Scientist: The target is a DUF982 domain-containing protein from Mesorhizobium, possibly just one domain of it.

Target sequence: MASLWFVPPVFVKTETEGARHGCSNARAALEQLKTWTRRGPHWHKAWTLCLSALEGDPIDPHVIRKAFVAAAKEAEMYLSPE

Starting binder: MSIEELIFSLPPSDEGHKELMDLADAVLSDKAFRRFMKWYGKNGLKKSFDEIKAEFIKVLKEDQ

Modelled complex:
Amino acid sequence: MASLWFVPPVFVKTETEGARHGCSNARAALEQLKTWTRRGPHWHKAWTLCLSALEGDPIDPHVIRKAFVAAAKEAEMYLSPE
Amino acid sequence: MSIEELIFSLPPSDEGHKELMDLADAVLSDKAFRRFMKWYGKNGLKKSFDEIKAEFIKVLKEDQ
Repeated sequence: MASLWFVPPVFVKTETEGARHGCSNARAALEQLKTWTRRGPHWHKAWTLCLSALEGDPIDPHVIRKAFVAAAKEAEMYLSPE
Repeated sequence: MSIEELIFSLPPSDEGHKELMDLADAVLSDKAFRRFMKWYGKNGLKKSFDEIKAEFIKVLKEDQ
């Protein structure tokens, strides 16, 4: 029973100013990716990896997390750890 | 207005791409939408927006 959890979570901006959203897995990441308008190379890679993971492909969660962080930075939605 | 006419109206911008994907989510079956999402992840940067629209229309017709 392999965990799909991001360790640590990835925090991203929300529509609510000053609030942040913690993304802990591929499903949460995919839901955030859907909401972002900026869709460059990092977005497309993260999108593809999240979908493959949700279909049961054995993808290391660290790989997915890294791709999602890059997509969040590309979209300017990434929040560094405190 | 038909779904195809709506698709053709979308501009070739990041906003247009997002609107196309939102439309696909609304009109395709779950299975068809997952296949289109996977295709888009791998191909969306390499294909023109017209080619992306054509793929959506193809998937839509196959889903009917």

Every structure and binding effect we discuss is a computational prediction, not a measurement.

The first mutant has D to E at position 14, in the binder's second helix. The aspartate rests against the target's T37 and forms a salt bridge with its R38. What happens?

Colleague: It is predicted to impair binding, and no reliable pose emerges. The charge is unchanged, so the extra methylene may misplace the carboxylate in this design.

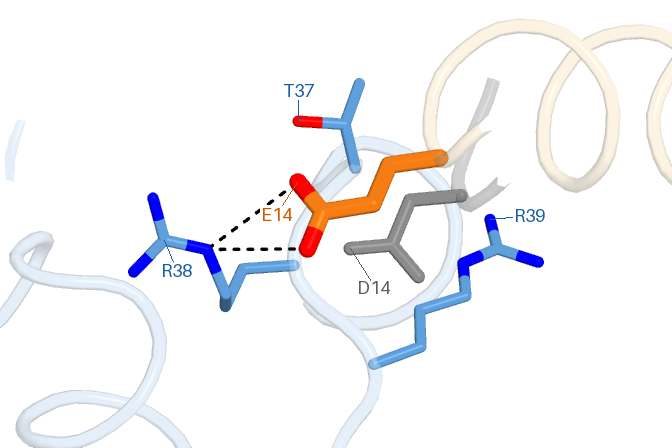
D to E at position 14 near the target's T37, R38 and R39, with the old side chain gray, the new one orange and target residues blue. Dashes in these pictures mark polar contacts in a single prediction; the text goes by what most predictions agree on, which may be fewer bonds.

Scientist: Back on the starting design, what about G to I at position 41? This third-helix glycine grazes the target's H44, W47 and T48.

Colleague: That mutant is far inferior by the score and cannot be placed with confidence. Glycine probably lets the helix lie close to the target, leaving no room for a branched side chain.

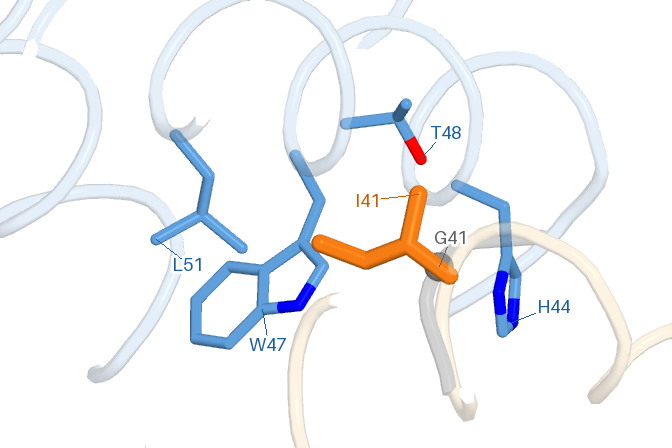
G to I at position 41, overlaid on the earlier design's pose, with the target's H44, W47, T48 and L51.

Scientist: And S to T at position 13, a loop residue with no lasting target contact?

Colleague: The score is essentially unchanged. Threonine also stays clear of the target, so its added methyl presumably matters little. We keep the starting design.

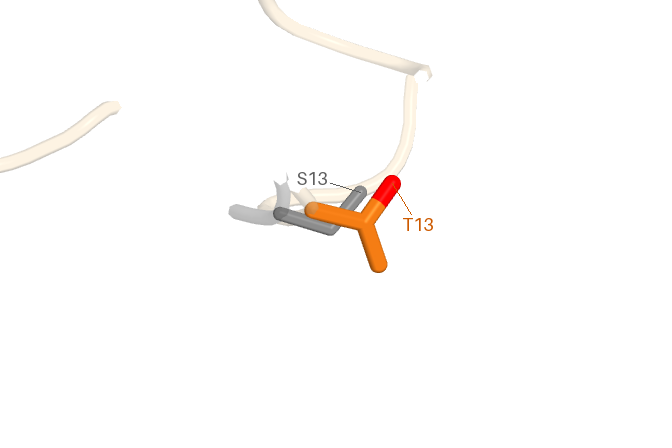
S to T at position 13, with no target residue near enough to draw.

Scientist: Next is K to P at position 18, in the second helix. The lysine lies against the target's T35 and R39.

Colleague: It underperforms badly in silico, with no dependable pose. Proline removes the long side chain and lacks the amide hydrogen a helix needs, so both packing and helix shape may suffer.

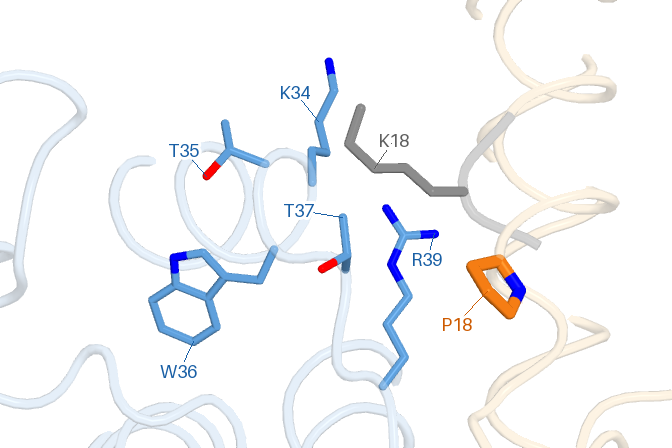
K to P at position 18, with the target's K34, T35, W36, T37 and R39.

Scientist: Now a combination: D to E at position 14, H to N at position 17, and K to W at position 38. D14 has the contacts we described, and H17 brushes the target's R39. K38, in the third helix, lies against the target's L51 and E55, pairing with the latter's charge.

Colleague: Together they are predicted to improve binding, and this becomes the best design so far. The binder's E14 keeps the T37 contact and the salt bridge, and now also packs against the target's R38. N17 still only brushes R39. The binder's W38 covers the target's L51, S52 and E55, hydrogen bonding to E55, while the binder's E15 loses its contact with T37.

The indole offers a broad nonpolar face plus a hydrogen bond donor, which may suit this mixed patch. No replacement can take the credit alone, though. E14 was unfavorable by itself, so context seems to matter.

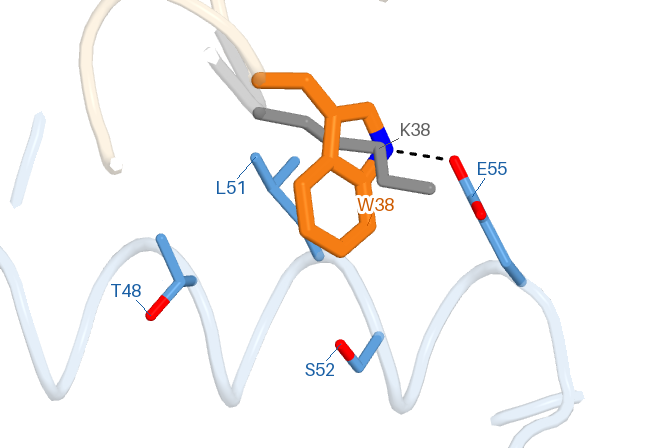
K to W at position 38, with the target's T48, L51, S52 and E55.

Scientist: Building on that, what does K to E at position 61 do? It sits in the fourth helix, without a steady target contact.

Colleague: The mutant is superior by the score and is carried forward. E61 makes no steady contact either, although the binder's W38 now also reaches the target's T48. The charge reversal might act indirectly, but the contacts don't show how.

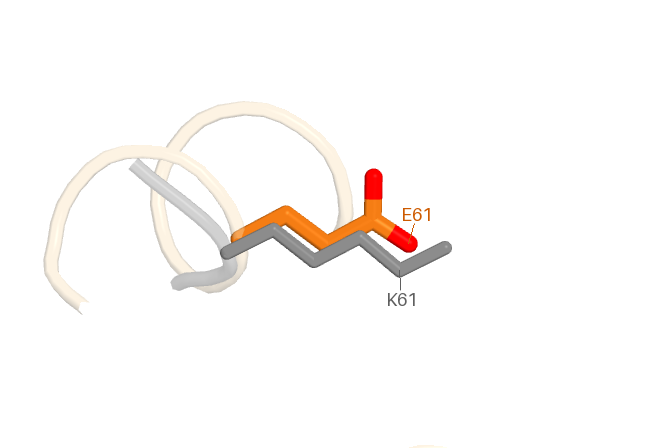
K to E at position 61, with no target residue within drawing range.

Scientist: Take three in the third helix: M to F at position 37, Y to H at position 40, and G to Y at position 44. M37 packs against the target's W47 and L51, with a backbone hydrogen bond to W47. Y40 rests on the target's W43 and H44, and G44 skims that same H44.

Colleague: These are predicted to impair binding severely, and the pose becomes uncertain. Rigid rings replacing a flexible methionine and a tiny glycine could crowd the interface, and histidine offers less surface than tyrosine. Their effects can't be separated.

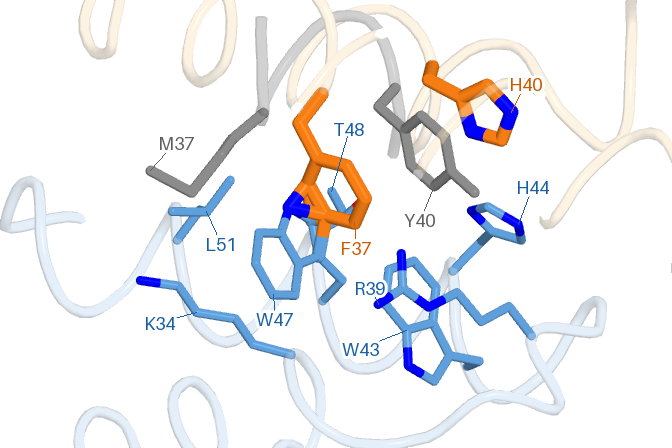
M to F at position 37 and Y to H at position 40, with target residues including W43, H44, W47 and L51.

Scientist: What about F to Q at position 33, Y to S at position 40, and G to Q at position 44? F33, also in the third helix, barely reaches the target's K34. Y40 and G44 sit as before.

Colleague: By the score it is far inferior, with no convincing placement. Two aromatic rings give way to polar groups, which could cost packing at the interface and within the binder. Adding a side chain at 44 may also contribute.

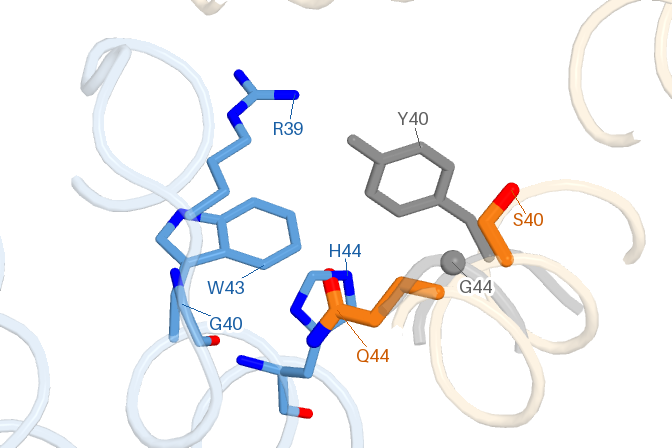
G to Q at position 44 and Y to S at position 40, overlaid on the earlier pose, with the target's R39, G40, W43 and H44.

Scientist: Then D to E at position 22, in the second helix, where the aspartate makes only glancing contact with the target's K34?

Colleague: In silico it underperforms by a wide margin, and no trustworthy pose remains. So faint a contact doesn't explain so large an effect.

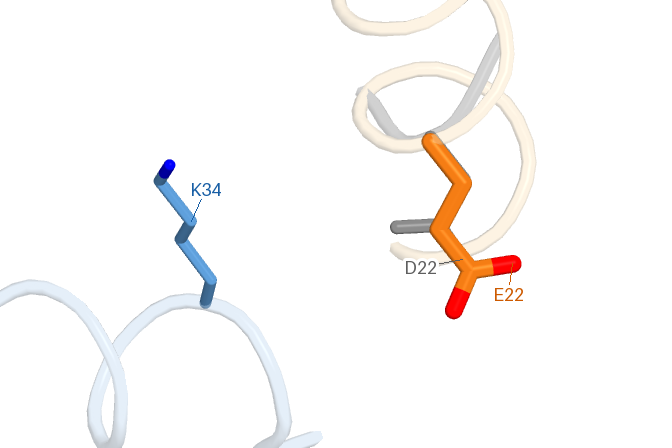
D to E at position 22, with the target's K34.

Scientist: Consider M to L at position 21 with F to L at position 33. M21, in the second helix, packs against the target's W47, and F33 just reaches the target's K34.

Colleague: The pair is predicted to impair binding greatly. L21 only grazes the target's R39, W43 and W47, and L33 has no steady contact. The binder's R34 gains a salt bridge to the target's E55, but E14 loses its hold on the target's R38, and K18 comes off R39. Perhaps the binder shifts because leucine fits W47 less well, although either replacement could be responsible.

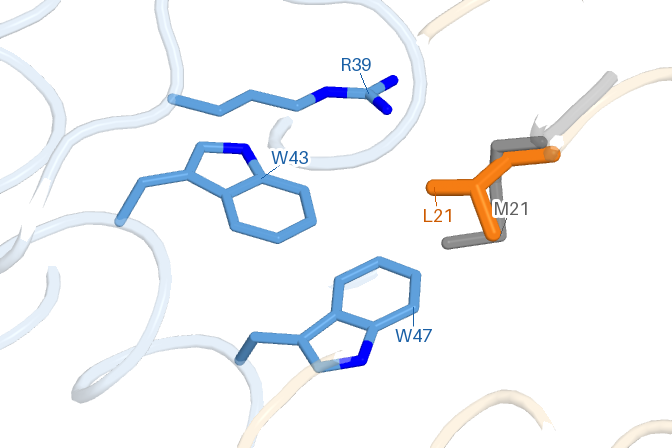
M to L at position 21, with the target's R39, W43 and W47.

Scientist: How about D to M at position 22 with Y to L at position 40? D22 is at the edge of the target's K34, and Y40 lies on its W43 and H44.

Colleague: That one is much inferior by the score and has no reliable pose. Leucine lacks a flat ring to lay against those aromatic residues, which may matter. But changing D22 alone was already costly, so Y40 needn't be the cause.

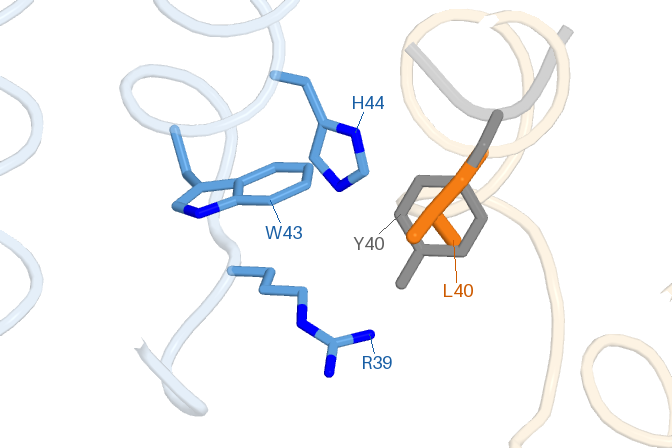
Y to L at position 40, with the target's R39, W43 and H44.

Scientist: Next come E to Q at position 15 and D to E at position 25, both in the second helix. E15 now has no steady contact, and D25 forms a salt bridge with the target's K34.

Colleague: This mutant outperforms the best design so far in silico and takes its place. Q15 lightly touches the target's T37, while E25 keeps the salt bridge and adds packing against K34. The longer acid plausibly lies better along the lysine, though removing the charge at 15 could also help.

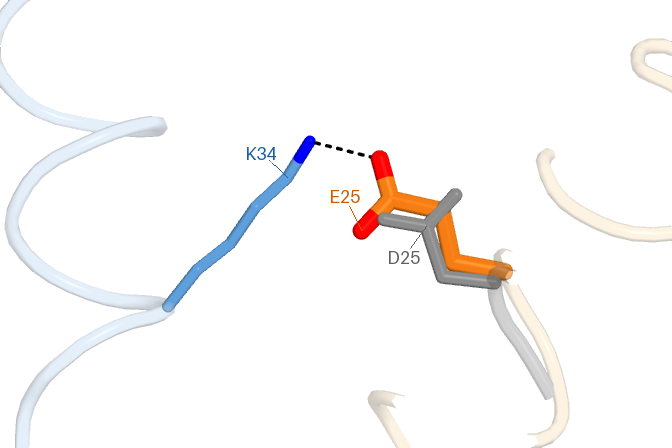
D to E at position 25, with the target's K34.

Scientist: From there, what about M to V at position 21 and L to V at position 45? M21 sits on the target's W47. L45, in the third helix, packs against the target's G40, P41 and H44, with a backbone hydrogen bond to H44.

Colleague: They are predicted to impair binding. V21 only skims the target's R39 and W47. V45 keeps P41 and H44 but loses G40 and the hydrogen bond. Valine may simply be too short at both sites.

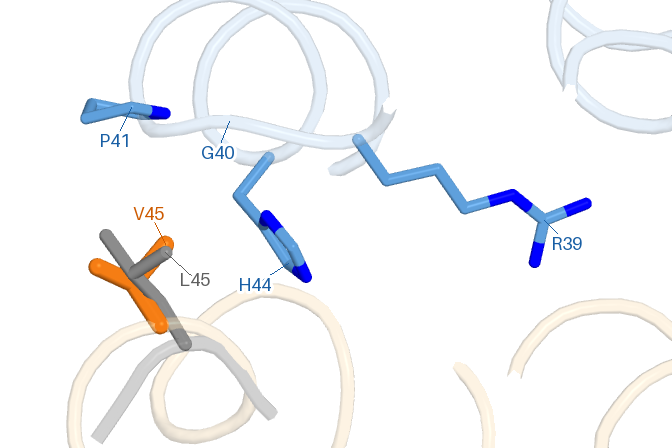
L to V at position 45, with the target's R39, G40, P41 and H44.

Scientist: Now E to L at position 14, M to H at position 21, and E to M at position 25. The two glutamates form salt bridges with the target's R38 and K34 respectively, and M21 contacts W47.

Colleague: It underperforms heavily in silico, with no confident placement. Neither leucine nor methionine can pair with a positive charge, and a more polar ring now faces W47. Any of these could contribute.

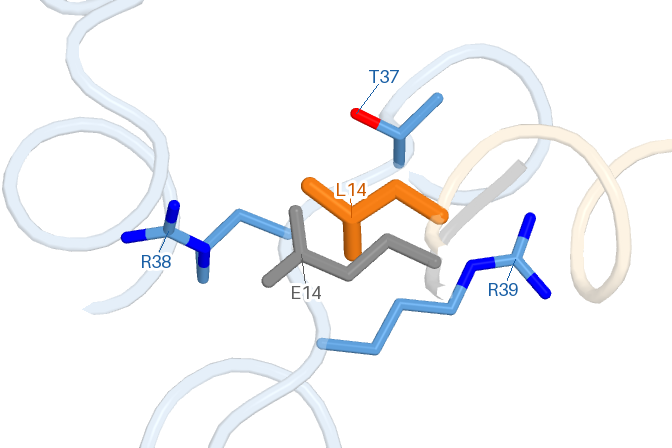
E to L at position 14, overlaid on the earlier pose, with the target's T37, R38 and R39.

Scientist: And L to V at position 45 by itself, where leucine spans the target's G40, P41 and H44?

Colleague: It is far inferior by the score. V45 again loses G40 and the hydrogen bond, although the binder's Y40 gains a backbone hydrogen bond to the target's H44. This suggests leucine's reach matters, and valine also suits helices less well. The contacts don't explain why it fares worse alone than alongside V21.

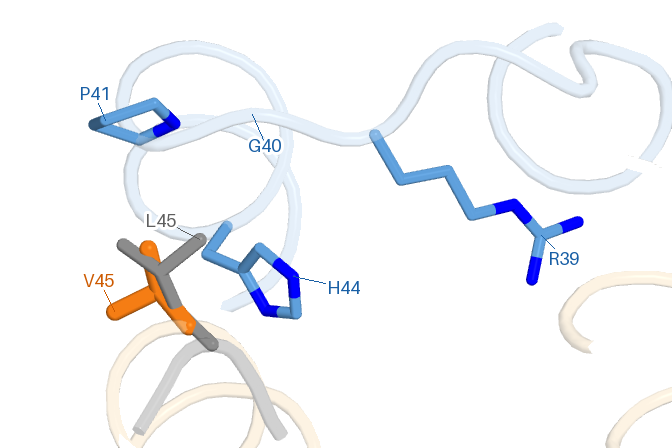
L to V at position 45, beside the target's R39, G40, P41 and H44.

Scientist: What of E to I at position 25 with Y to F at position 40? E25 pairs with the target's K34, and Y40 now packs only against the target's W43.

Colleague: The prediction is that they impair binding sharply, leaving the pose unresolved. Isoleucine cannot make the salt bridge, and phenylalanine keeps the ring but drops the hydroxyl. We can't tell which loss matters more.

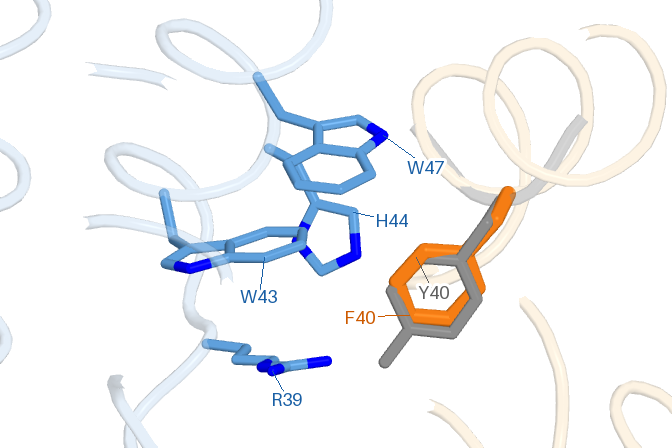
Y to F at position 40, overlaid on the earlier pose, with the target's R39, W43, H44 and W47.

Scientist: Then A to E at position 54, a fourth-helix residue with no lasting target contact?

Colleague: It performs about the same in silico and isn't kept. E54 doesn't engage the target either, so adding negative charge to this helix apparently brings no automatic gain.

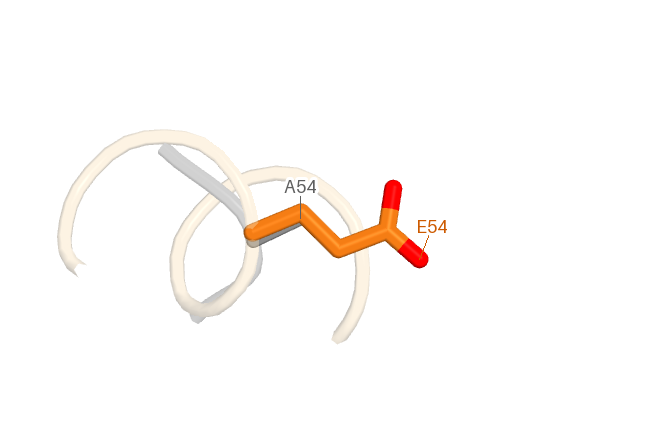
A to E at position 54, with no target residue close enough to show.

Scientist: What about M to I at position 21 alone, where methionine packs against the target's W47?

Colleague: It is predicted to impair binding substantially. I21 barely meets the target's R39 and W47, although the binder's M37 picks up the target's L30. Leucine and valine made similarly faint contact, which suggests that methionine's flexible, unbranched chain reaches the indole better.

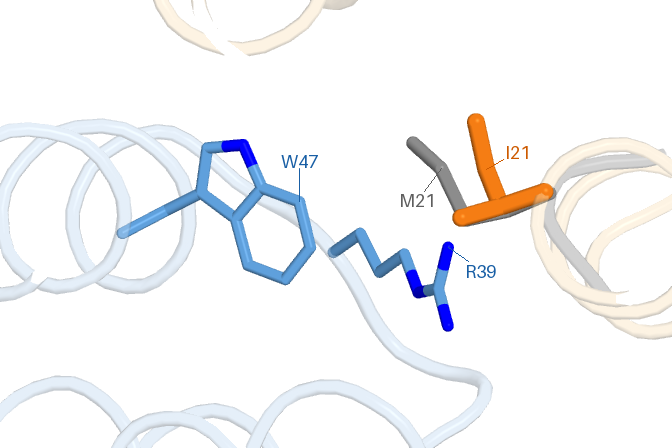
M to I at position 21, with the target's R39 and W47.

Scientist: Which design comes out best overall?

Colleague: The one carrying E14, Q15, N17, E25, W38 and E61. It is far superior to the start by the score, and its predicted interface is confident.

Final binder: MSIEELIFSLPPSEQGNKELMDLAEAVLSDKAFRRFMWWYGKNGLKKSFDEIKAEFIKVLEEDQ

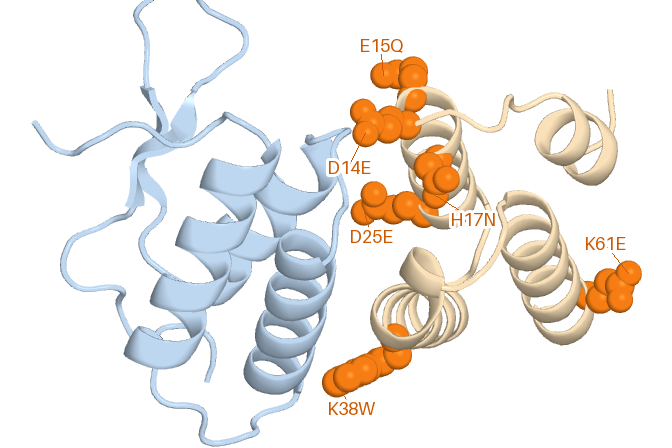
The whole final complex, with the target pale blue, the binder pale orange and side chains that differ from the start as orange spheres.

Scientist: So what does this target want from a binder?

Colleague: The predictions favor nonpolar packing flanked by salt bridges. On the binder's second helix, that means glutamates at 14 and 25 for the target's R38 and K34, though each was gained in a combination. Between them, a long lysine at 18 lies along the target's T35, T37 and R39, and an unbranched methionine at 21 meets W47.

On the third helix, they favor methionine at 37 against the target's W47 and L51, and tryptophan at 38 across T48, L51, S52 and E55. Tyrosine at 40 rests on the target's W43, and leucine at 45 spans G40, P41 and H44. Away from the interface, glutamate is favored at 61, for unclear reasons.

They argue against bulk at 41, proline at 18, branched residues at 21, valine at 45 and lengthening D22. Mutants that removed the acids at 14 or 25, or changed F33, M37, Y40 or G44, also fared poorly, but always with several replacements at once, so those cautions are less certain.